# Changing a minibinder's interface with an Mrr domain protein

The target, a type IV restriction endonuclease Mrr domain-containing protein: MLPEDKMPEAEVTLRLAISLIESDHVVGDIQAAIDGAQVKTGSTIHFPIVEFLNAHGWESTEQREQWQAKYSNKKYSASIIIHSSSGEGDLVADLKSGQRLRVESKKGPLKRSKSSQEYPLIREAIGQLITVEHAEESDVLAVAVPKSEKFDALAEQWRIRPLMKSTGLHIITVGRDNSISGLSDVGI

The starting binder, 66 residues long: SKEYEKKFKKAADGSEDLVEDAIKEKSPEETMKLIVKLIKDLAKEFYRKDVVKLFDKLMDMFDANQ

Folding the sequences together gives this model.
Amino acid sequence: MLPEDKMPEAEVTLRLAISLIESDHVVGDIQAAIDGAQVKTGSTIHFPIVEFLNAHGWESTEQREQWQAKYSNKKYSASIIIHSSSGEGDLVADLKSGQRLRVESKKGPLKRSKSSQEYPLIREAIGQLITVEHAEESDVLAVAVPKSEKFDALAEQWRIRPLMKSTGLHIITVGRDNSISGLSDVGI
Amino acid sequence: SKEYEKKFKKAADGSEDLVEDAIKEKSPEETMKLIVKLIKDLAKEFYRKDVVKLFDKLMDMFDANQ
């Protein structure tokens, strides 16, 4: 039931979390902050978190039927902890390098559209990233957006800008095959 | 509140002036470090939403001169 022409923000965050764990890049659990309005409003389900995670082999460790939970996969020692408080980043992970990764995720189109939504989304995410609370100087700060022709091109343009070169901010693009790009300089 | 709005406008105008001067006198790297520092400092005192909006404006200024 996922839209073919866009990737919801929760999907970006969770595909990144899955990719990081399954590619053995993290120590300990990943914290994923997902706004409840992204999951459902009233009786309308916008993103089926539990079904999405189950389809990827990730199952809740709790007995209750709720989407805010700790999810595990028998193949991996790390878990994904899903909650709704995003002040420290939409995704927080401890990398094997010893650095803490903090990610601000944005939804967006997978196909070309008449509106230029991708650029404002990336810039907004960068602004949110530099205002993340409790960030330390050694933290790896990244924006995550869907992998698409336009997002990939914009990510490349941003990566060569003075902001990214001087501050070490990263832009990650996340594919529906759980591929990720944009963290190669921290070994990912 | 009216006091908050006055405080933020004064801080925002000051930030814009500093960035405008840096664009003329400093490297792109130094100017971007200034923008980041200003935004981080303002986020300690003002609403994050307002500060991110100011970041967008400062980036418009920066982009227009590159």
């Amino acid at each position: 039931m996922l839209p073919e022409d866009k990737m919801p923000e929760a999907e970006v965050t969770l595909r990144l979390a899955i990719s990081l764990i399954e590619s053995d890049h993290v120590v300990g659990d990943i914290q994923a902050a997902i706004d409840g309005a992204q999951v459902k409003t009233g009786s309308t389900i916008h993103f089926p978190i539990v079904e999405f995670l189950n389809a990827h082999g990730w199952e809740s460790t709790e007995q209750r039927e709720q989407w805010q939970a700790k999810y595990s996969n028998k193949k991996y020692s790390a878990s994904i902890i899903i909650h709704s408080s995003s002040g420290e980043g939409d995704l927080v992970a401890d990398l094997k390098s010893g650095q803490r990764l903090r990610v601000e995720s944005k939804k967006g189109p997978l196909k070309r559209s008449k509106s230029s939504q991708e650029y404002p989304l990336i810039r907004e995410a960068i602004g949110q990233l530099i205002t993340v609370e409790h960030a330390e100087e050694s933290d790896v700060l990244a924006v995550a957006v869907p992998k698409s022709e336009k997002f990939d091109a914009l990510a490349e343009q941003w990566r060569i800008r003075p902001l990214m070169k001087s501050t070490g901010l990263h832009i990650i693009t996340v594919g529906r095959d759980n591929s990720i790009s944009g963290l190669s300089d921290v070994g990912i | 509140s009216k006091e908050y709005e006055k405080k933020f406008k004064k801080a925002a105008d000051g930030s814009e002036d500093l960035v405008e001067d840096a664009i003329k006198e400093k490297s792109p790297e130094e100017t971007m470090k200034l923008i980041v520092k200003l935004i981080k400092d303002l986020a300690k005192e003002f609403y994050r939403k307002d500060v991110v909006k100011l970041f967008d404006k400062l980036m418009d200024m920066f982009d227009a001169n590159q």

The site was mostly helical. One target stretch supplied Tyr119, Arg123, Ile126, Gly127, Gln128, Ile130 and Thr131, another supplied Trp158, Arg161, Pro162, Leu163, Ser166 and Thr167, and Glu104 came from a strand. The binder met this surface with its second and third helices. Below, residues numbered up to 66 are the binder's, and higher numbers are the target's.

All structures and outcomes here were predicted, and none was measured. Each variant was built from the best design so far, called the reference, and compared with it.

## Glu29Met, Asp56Ile and Asp63Thr

In the binder's second helix, Glu29 rested against target Pro162. In the third, Asp56 formed a salt bridge with Arg123, while Asp63 paired with Arg123 and Arg161 and hydrogen-bonded to Tyr119.

Predicted binding for this variant was far weaker than for the reference, and no reliable complex emerged. Removing three acids beside an arginine-bearing surface may have cost too much attraction, though no single change could be blamed.

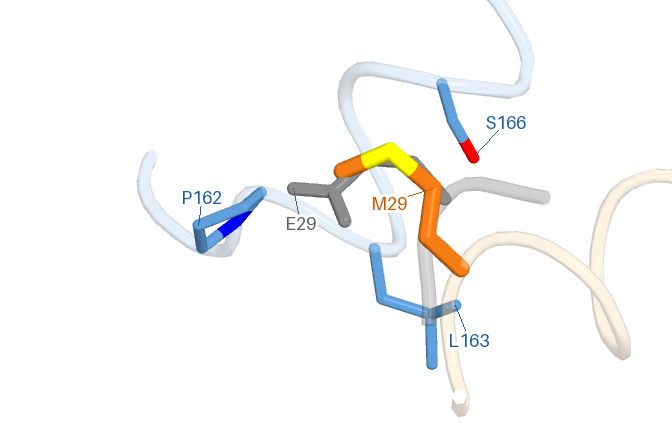
Glu29Met near target Pro162, Leu163 and Ser166, with the old side chain in gray, the new one in orange and target residues in blue. In every panel, a dashed line is a polar contact in that particular model; the text counts only contacts that most of the models share.

## Met32Glu

Met32, in the second helix, lay against target Pro162 and Leu163.

Judged against the reference, Met32Glu conferred greatly improved predicted binding and was carried forward. The glutamate kept the Leu163 contact, accepted a hydrogen bond from that residue's backbone and formed a salt bridge with Arg161. Binder Met59 also reached Leu163. The likely advantage was a carboxylate that could satisfy both a positive charge and a backbone NH, as methionine could not.

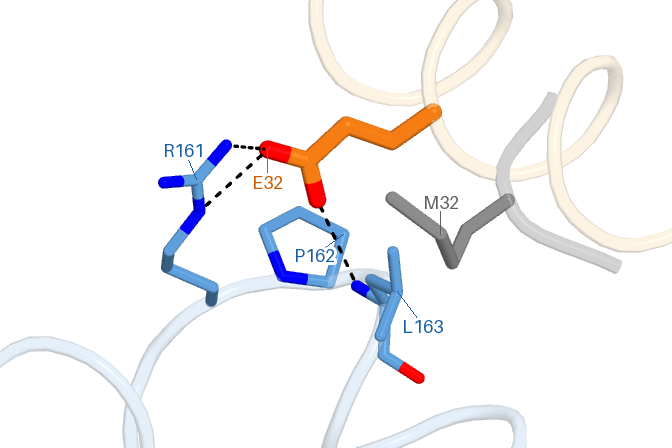
Met32Glu with target Arg161, Pro162 and Leu163.

## Val36Tyr

One turn further along, Val36 sat among target Ile130, Leu163 and Thr167.

The computed outcome of Val36Tyr was a large loss of binding. Tyrosine touched the same residues and binder Arg48 gained contact with Gln128, but Lys40 lost Ile130 and Met59 lost Leu163. The ring was probably too bulky for this spot and disturbed the fit around it.

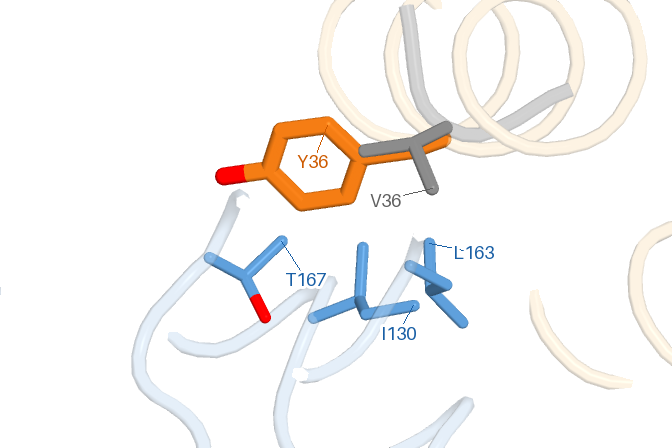
Val36Tyr with target Ile130, Leu163 and Thr167.

## Ala43Glu, Phe55Val and Met59Ile

Ala43, in the second helix, touched target Thr131. In the third, Phe55 spanned Arg123, Ile126, Gly127, Ile130 and Leu163, and Met59 met Arg123 and Leu163.

Modelled binding fell far below that of the reference, with no dependable placement of the binder. Shorter, branched side chains may have left the hydrophobic center underfilled, and glutamate may have crowded Thr131. These effects could not be separated.

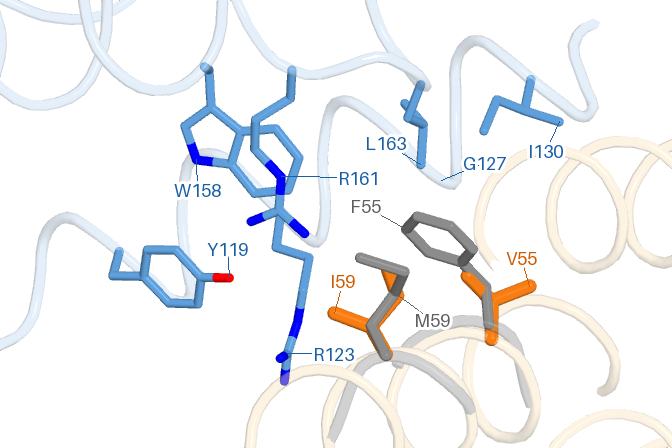
Phe55Val and Met59Ile laid onto the reference pose, near target Tyr119, Arg123, Gly127, Ile130, Trp158, Arg161 and Leu163.

## Glu32Ile, Lys40Ile and Asp60Ser

Glu32 bonded to target Arg161 and the Leu163 backbone. Lys40, in the same helix, leaned on Ile130, and Asp60, in the third, paired with Arg123.

Against the reference, these changes conferred sharply diminished predicted binding and left the binder's position uncertain. Isoleucine could make neither of Glu32's polar bonds, a plausible cause, although the other changes may have contributed.

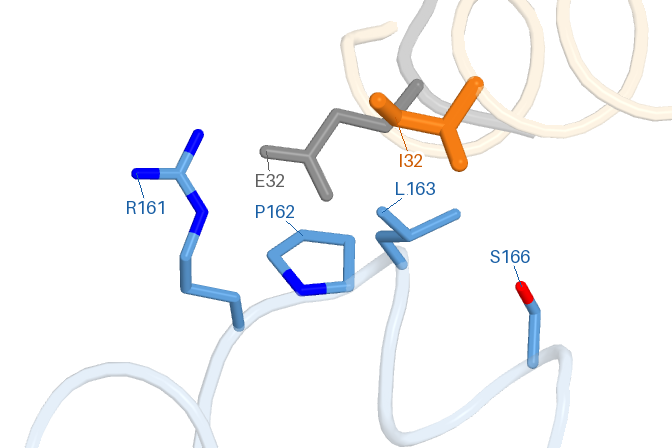
Glu32Ile with target Arg161, Pro162, Leu163 and Ser166.

## Val36Ala, Ala43Arg and Phe55His

Val36 and Phe55 shared the target's Ile130 and Leu163, while Ala43 sat against Thr131.

The expected outcome was a large loss of binding, and no convincing complex formed. Alanine and histidine offered less nonpolar surface, and arginine needed much more room than Ala43. Any of these could have mattered.

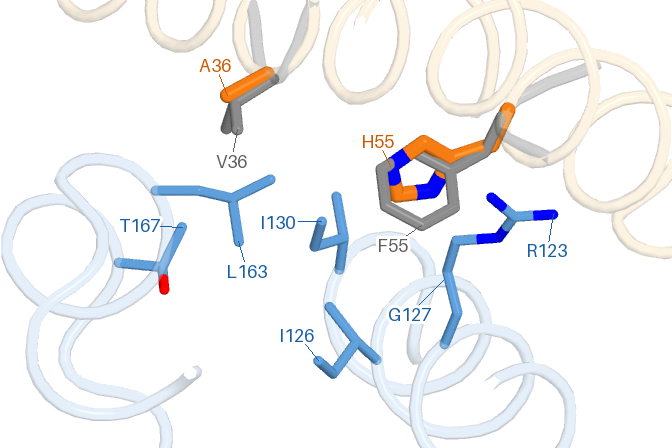
Phe55His and Val36Ala laid onto the reference pose, near target Arg123, Ile126, Gly127, Ile130, Leu163 and Thr167.

## Asp56Ser

Asp56 was one of the third-helix acids that formed salt bridges with target Arg123.

Predicted binding for Asp56Ser was stronger than for the reference, so this variant took its place. Serine still touched Arg123, without the charge pairing. The contacts alone did not explain the gain, although with binder Asp60 and Asp63 nearby, another acid may have been surplus.

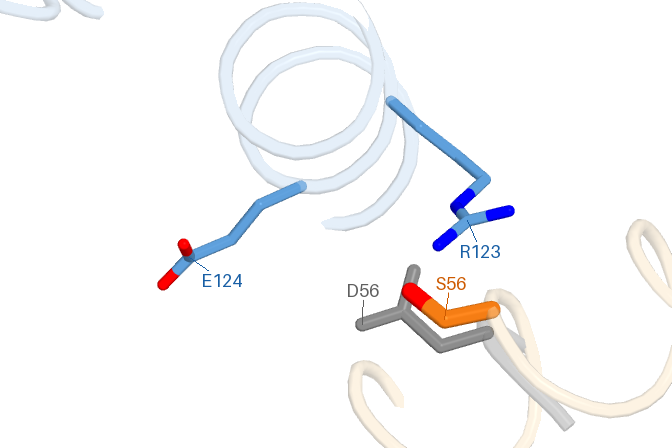
Asp56Ser with target Arg123 and Glu124.

## Phe55Ile

The Phe55 ring covered target Gly127 and reached Arg123, Ile126, Ile130 and Leu163.

Compared with the reference, Phe55Ile conferred much poorer modelled binding, with no trustworthy arrangement of the two chains. Being hydrophobic was apparently not enough. Glycine leaves an open patch on a helix, which a flat ring probably covered better than a short, branched side chain.

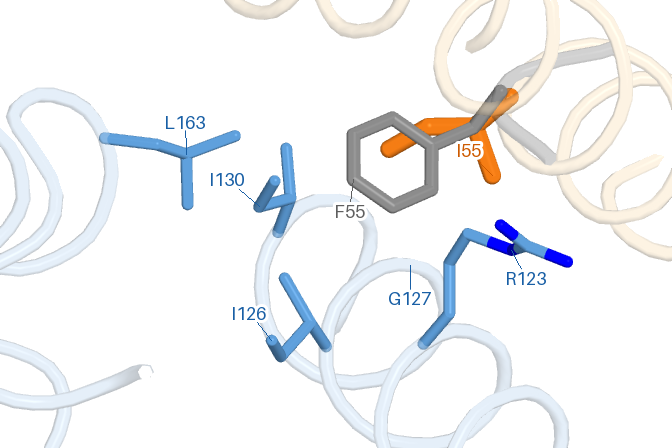
Phe55Ile with target Arg123, Ile126, Gly127, Ile130 and Leu163.

## Lys33Leu, Ile39Thr and Asp60Trp

In the second helix, Lys33 grazed target Ser166 and Ile39 contacted Ile130. In the third, Asp60 still paired with Arg123.

The predicted outcome was a gain in binding, and all three changes entered the reference. Leu33 brushed Pro162, Leu163 and Ser166, Thr39 kept the Ile130 contact, and Trp60 only skimmed Arg123. Binder Glu32 also nestled against Arg161. A closer fit there may have helped, but the credit could not be assigned to any one change.

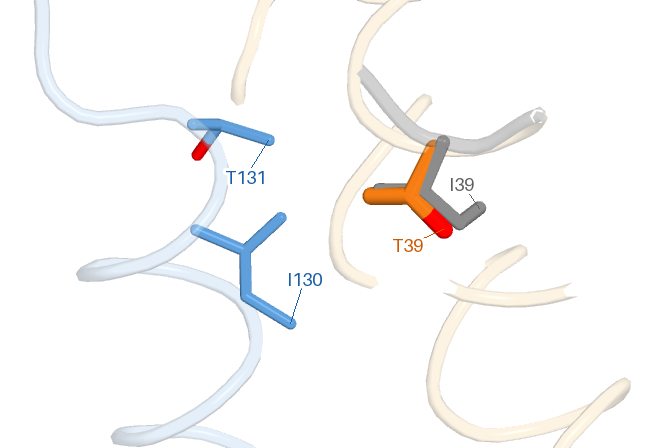
Ile39Thr with target Ile130 and Thr131.

## Val52Gln, Met59Tyr and Trp60Asp

All three positions lay in the third helix. Val52 contacted target Gly127 and Gln128, Met59 lay among Arg123, Trp158 and Leu163, and Trp60 lightly touched Arg123.

Computed binding was far weaker than for the reference. Yet Gln52 hydrogen-bonded to Thr131, Tyr59 did so to Arg161, and Asp60 restored its salt bridge. Meanwhile Gln52 left Gly127, and binder Arg48 gave up Glu104 for contacts with Glu133 and the Thr131 backbone. The larger side chains at 52 and 59 may have shifted the helix, at a cost the new bonds did not repay.

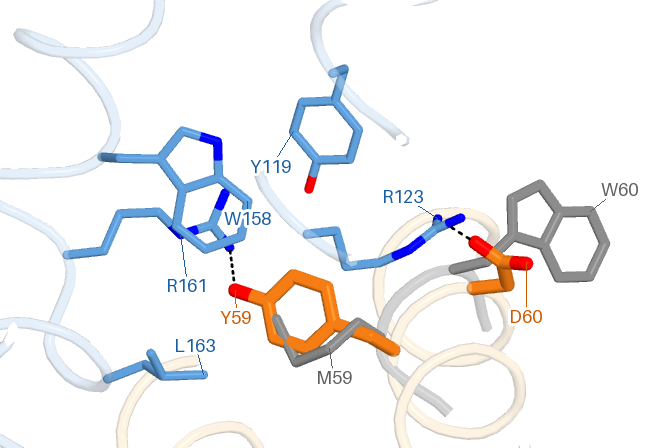
Met59Tyr and Trp60Asp with target Tyr119, Arg123, Trp158, Arg161 and Leu163.

## Phe55Gln

Phe55 presented a nonpolar face to the target patch around Ile126, Gly127 and Ile130.

Judged against the reference, Phe55Gln conferred greatly reduced predicted binding, and the complex could not be placed reliably. A flexible, polar amide probably replaced neither the ring's shape nor its hydrophobic surface.

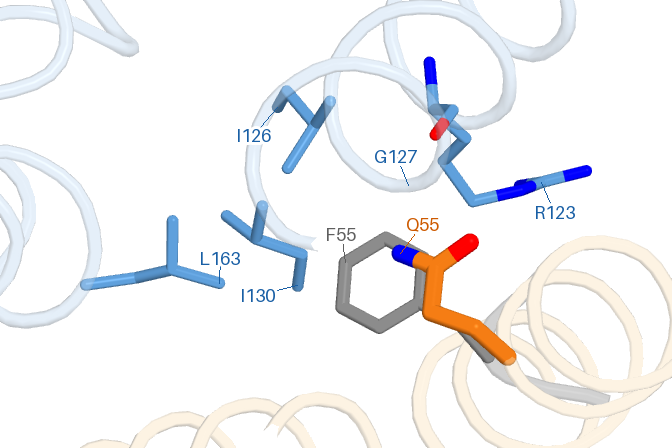
Phe55Gln with target Arg123, Ile126, Gly127, Ile130 and Leu163.

## Phe55Glu

Besides its nonpolar neighbors, Phe55 touched the target's positively charged Arg123.

The modelled outcome of Phe55Glu was a large loss of binding, again without a credible complex. Any attraction to Arg123 was presumably outweighed by losing the ring and putting a charge among hydrophobic residues.

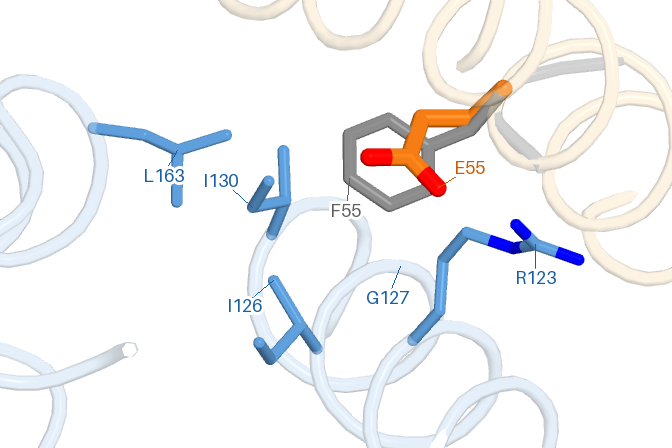
Phe55Glu laid onto the reference pose, near target Arg123, Ile126, Gly127, Ile130 and Leu163.

## Glu32Leu

Glu32 now lay against target Arg161, Pro162 and Leu163, with its salt bridge and backbone hydrogen bond intact.

Expected binding for Glu32Leu was much lower than for the reference. Leucine retained only the nonpolar contact with Leu163. Like the earlier comparison with methionine, this suggested that the position's value lay in its polar bonds.

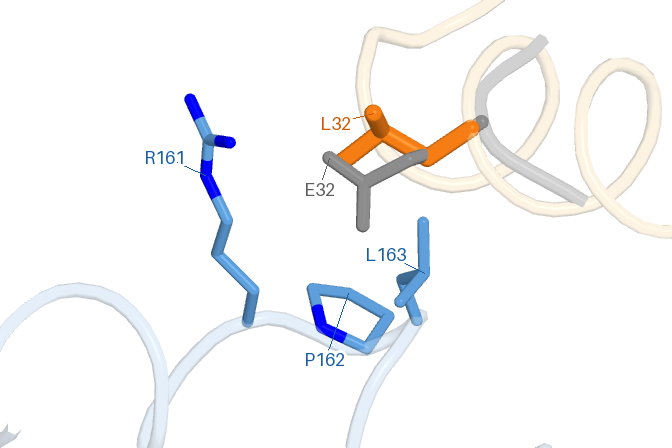
Glu32Leu with target Arg161, Pro162 and Leu163.

## Glu32Arg

The negative charge of Glu32 faced target Arg161 and the backbone NH of Leu163.

Relative to the reference, Glu32Arg conferred severely diminished predicted binding. Arginine touched Leu163 but lost both polar bonds and brought a like charge close to Arg161. Binder Asp63 gained contact with Tyr119, whereas Lys40 lost Ile130 and Phe55 lost Arg123 and Leu163. Repulsion may have loosened the wider interface.

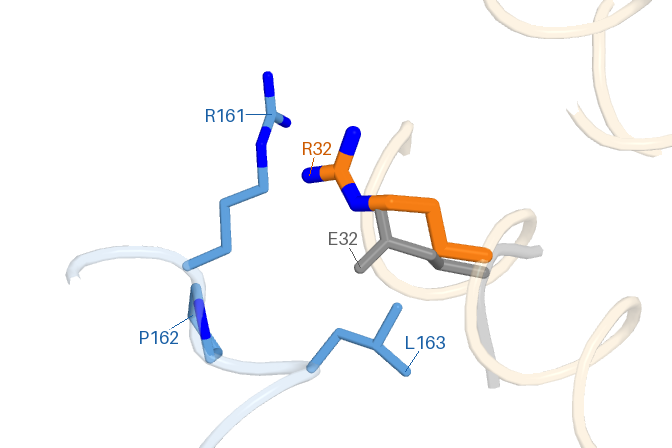
Glu32Arg with target Arg161, Pro162 and Leu163.

## Glu32Lys, Val36Ala and Lys40Arg

Along one face of the second helix, Glu32 paired with target Arg161, Val36 met Ile130, Leu163 and Thr167, and Lys40 touched Ile130.

The computed outcome was a steep loss of binding, with no well-defined complex. Charge reversal at 32 was a likely contributor, given the arginine result, but the effects of the other changes remained unknown.

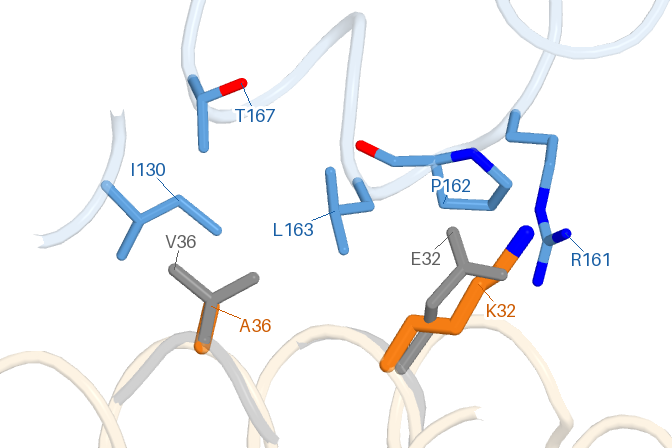
Glu32Lys and Val36Ala laid onto the reference pose, near target Ile130, Arg161, Pro162, Leu163 and Thr167.

## Trp60Thr

Trp60, in the third helix, made only glancing contact with target Arg123.

Predicted binding for Trp60Thr was about level with the reference, which was kept. Threonine hydrogen-bonded to Arg123. That such different side chains fared alike suggested a tolerant position where the large ring was dispensable.

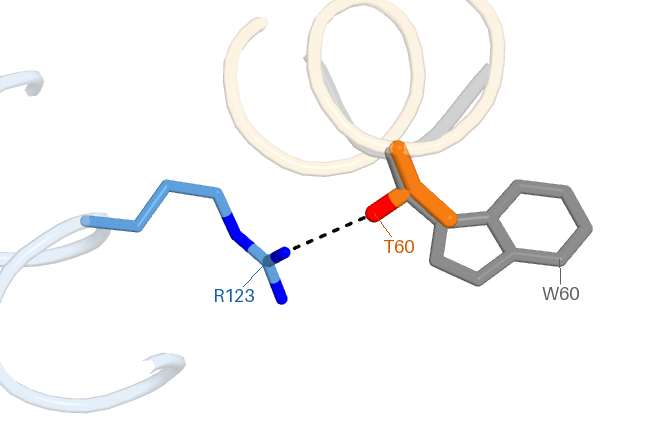
Trp60Thr with target Arg123.

## Phe55Tyr

Phe55 reached from the target helix bearing Arg123, Ile126, Gly127 and Ile130 across to Leu163.

Judged against the reference, Phe55Tyr conferred weaker predicted binding and was not adopted. Tyrosine kept the contacts along that helix and hydrogen-bonded to the Arg123 backbone, but lost Leu163. Binder Val52 gained contact with Thr131. The loss was milder than with isoleucine, glutamine or glutamate, probably because the ring survived, though accommodating the hydroxyl may have displaced it.

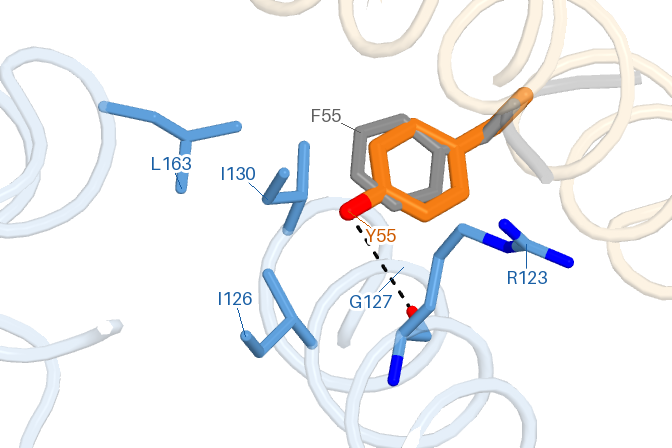
Phe55Tyr with target Arg123, Ile126, Gly127, Ile130 and Leu163.

## The resulting design

The best design carried Met32Glu, Lys33Leu, Ile39Thr, Asp56Ser and Asp60Trp. Its interface was modelled with confidence, and its predicted binding was far stronger than at the start.

Its sequence: SKEYEKKFKKAADGSEDLVEDAIKEKSPEETELLIVKLTKDLAKEFYRKDVVKLFSKLMWMFDANQ

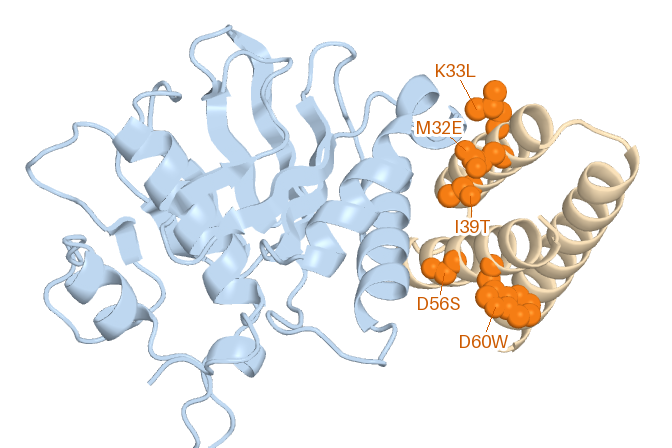
The final complex, with the target in pale blue, the binder in pale orange and side chains that differ from the start as orange spheres.

## What the target wants from a binder

The predictions favored glutamate at binder position 32, bonded to target Arg161 and the Leu163 backbone, and phenylalanine at 55, covering Gly127 and its hydrophobic neighbors. They argued against nonpolar or positive residues at 32, and against branched or polar replacements at 55, where even tyrosine fell short. At 36, compact valine was preferred to bulky tyrosine.

Ala43, Val52 and Met59 added nonpolar contacts, and Asp63 bonded to target Tyr119 and Arg161. These were changed only in combinations, so the case for keeping them was less direct. Arg48, which linked to target Glu104, Gln128 and Thr131, was never changed.

Near target Arg123, the predictions favored serine over aspartate at 56 and accepted either tryptophan or threonine at 60. Extra salt bridges and hydrogen bonds were no guarantee of better predicted binding, and were best avoided where they disturbed the central fit.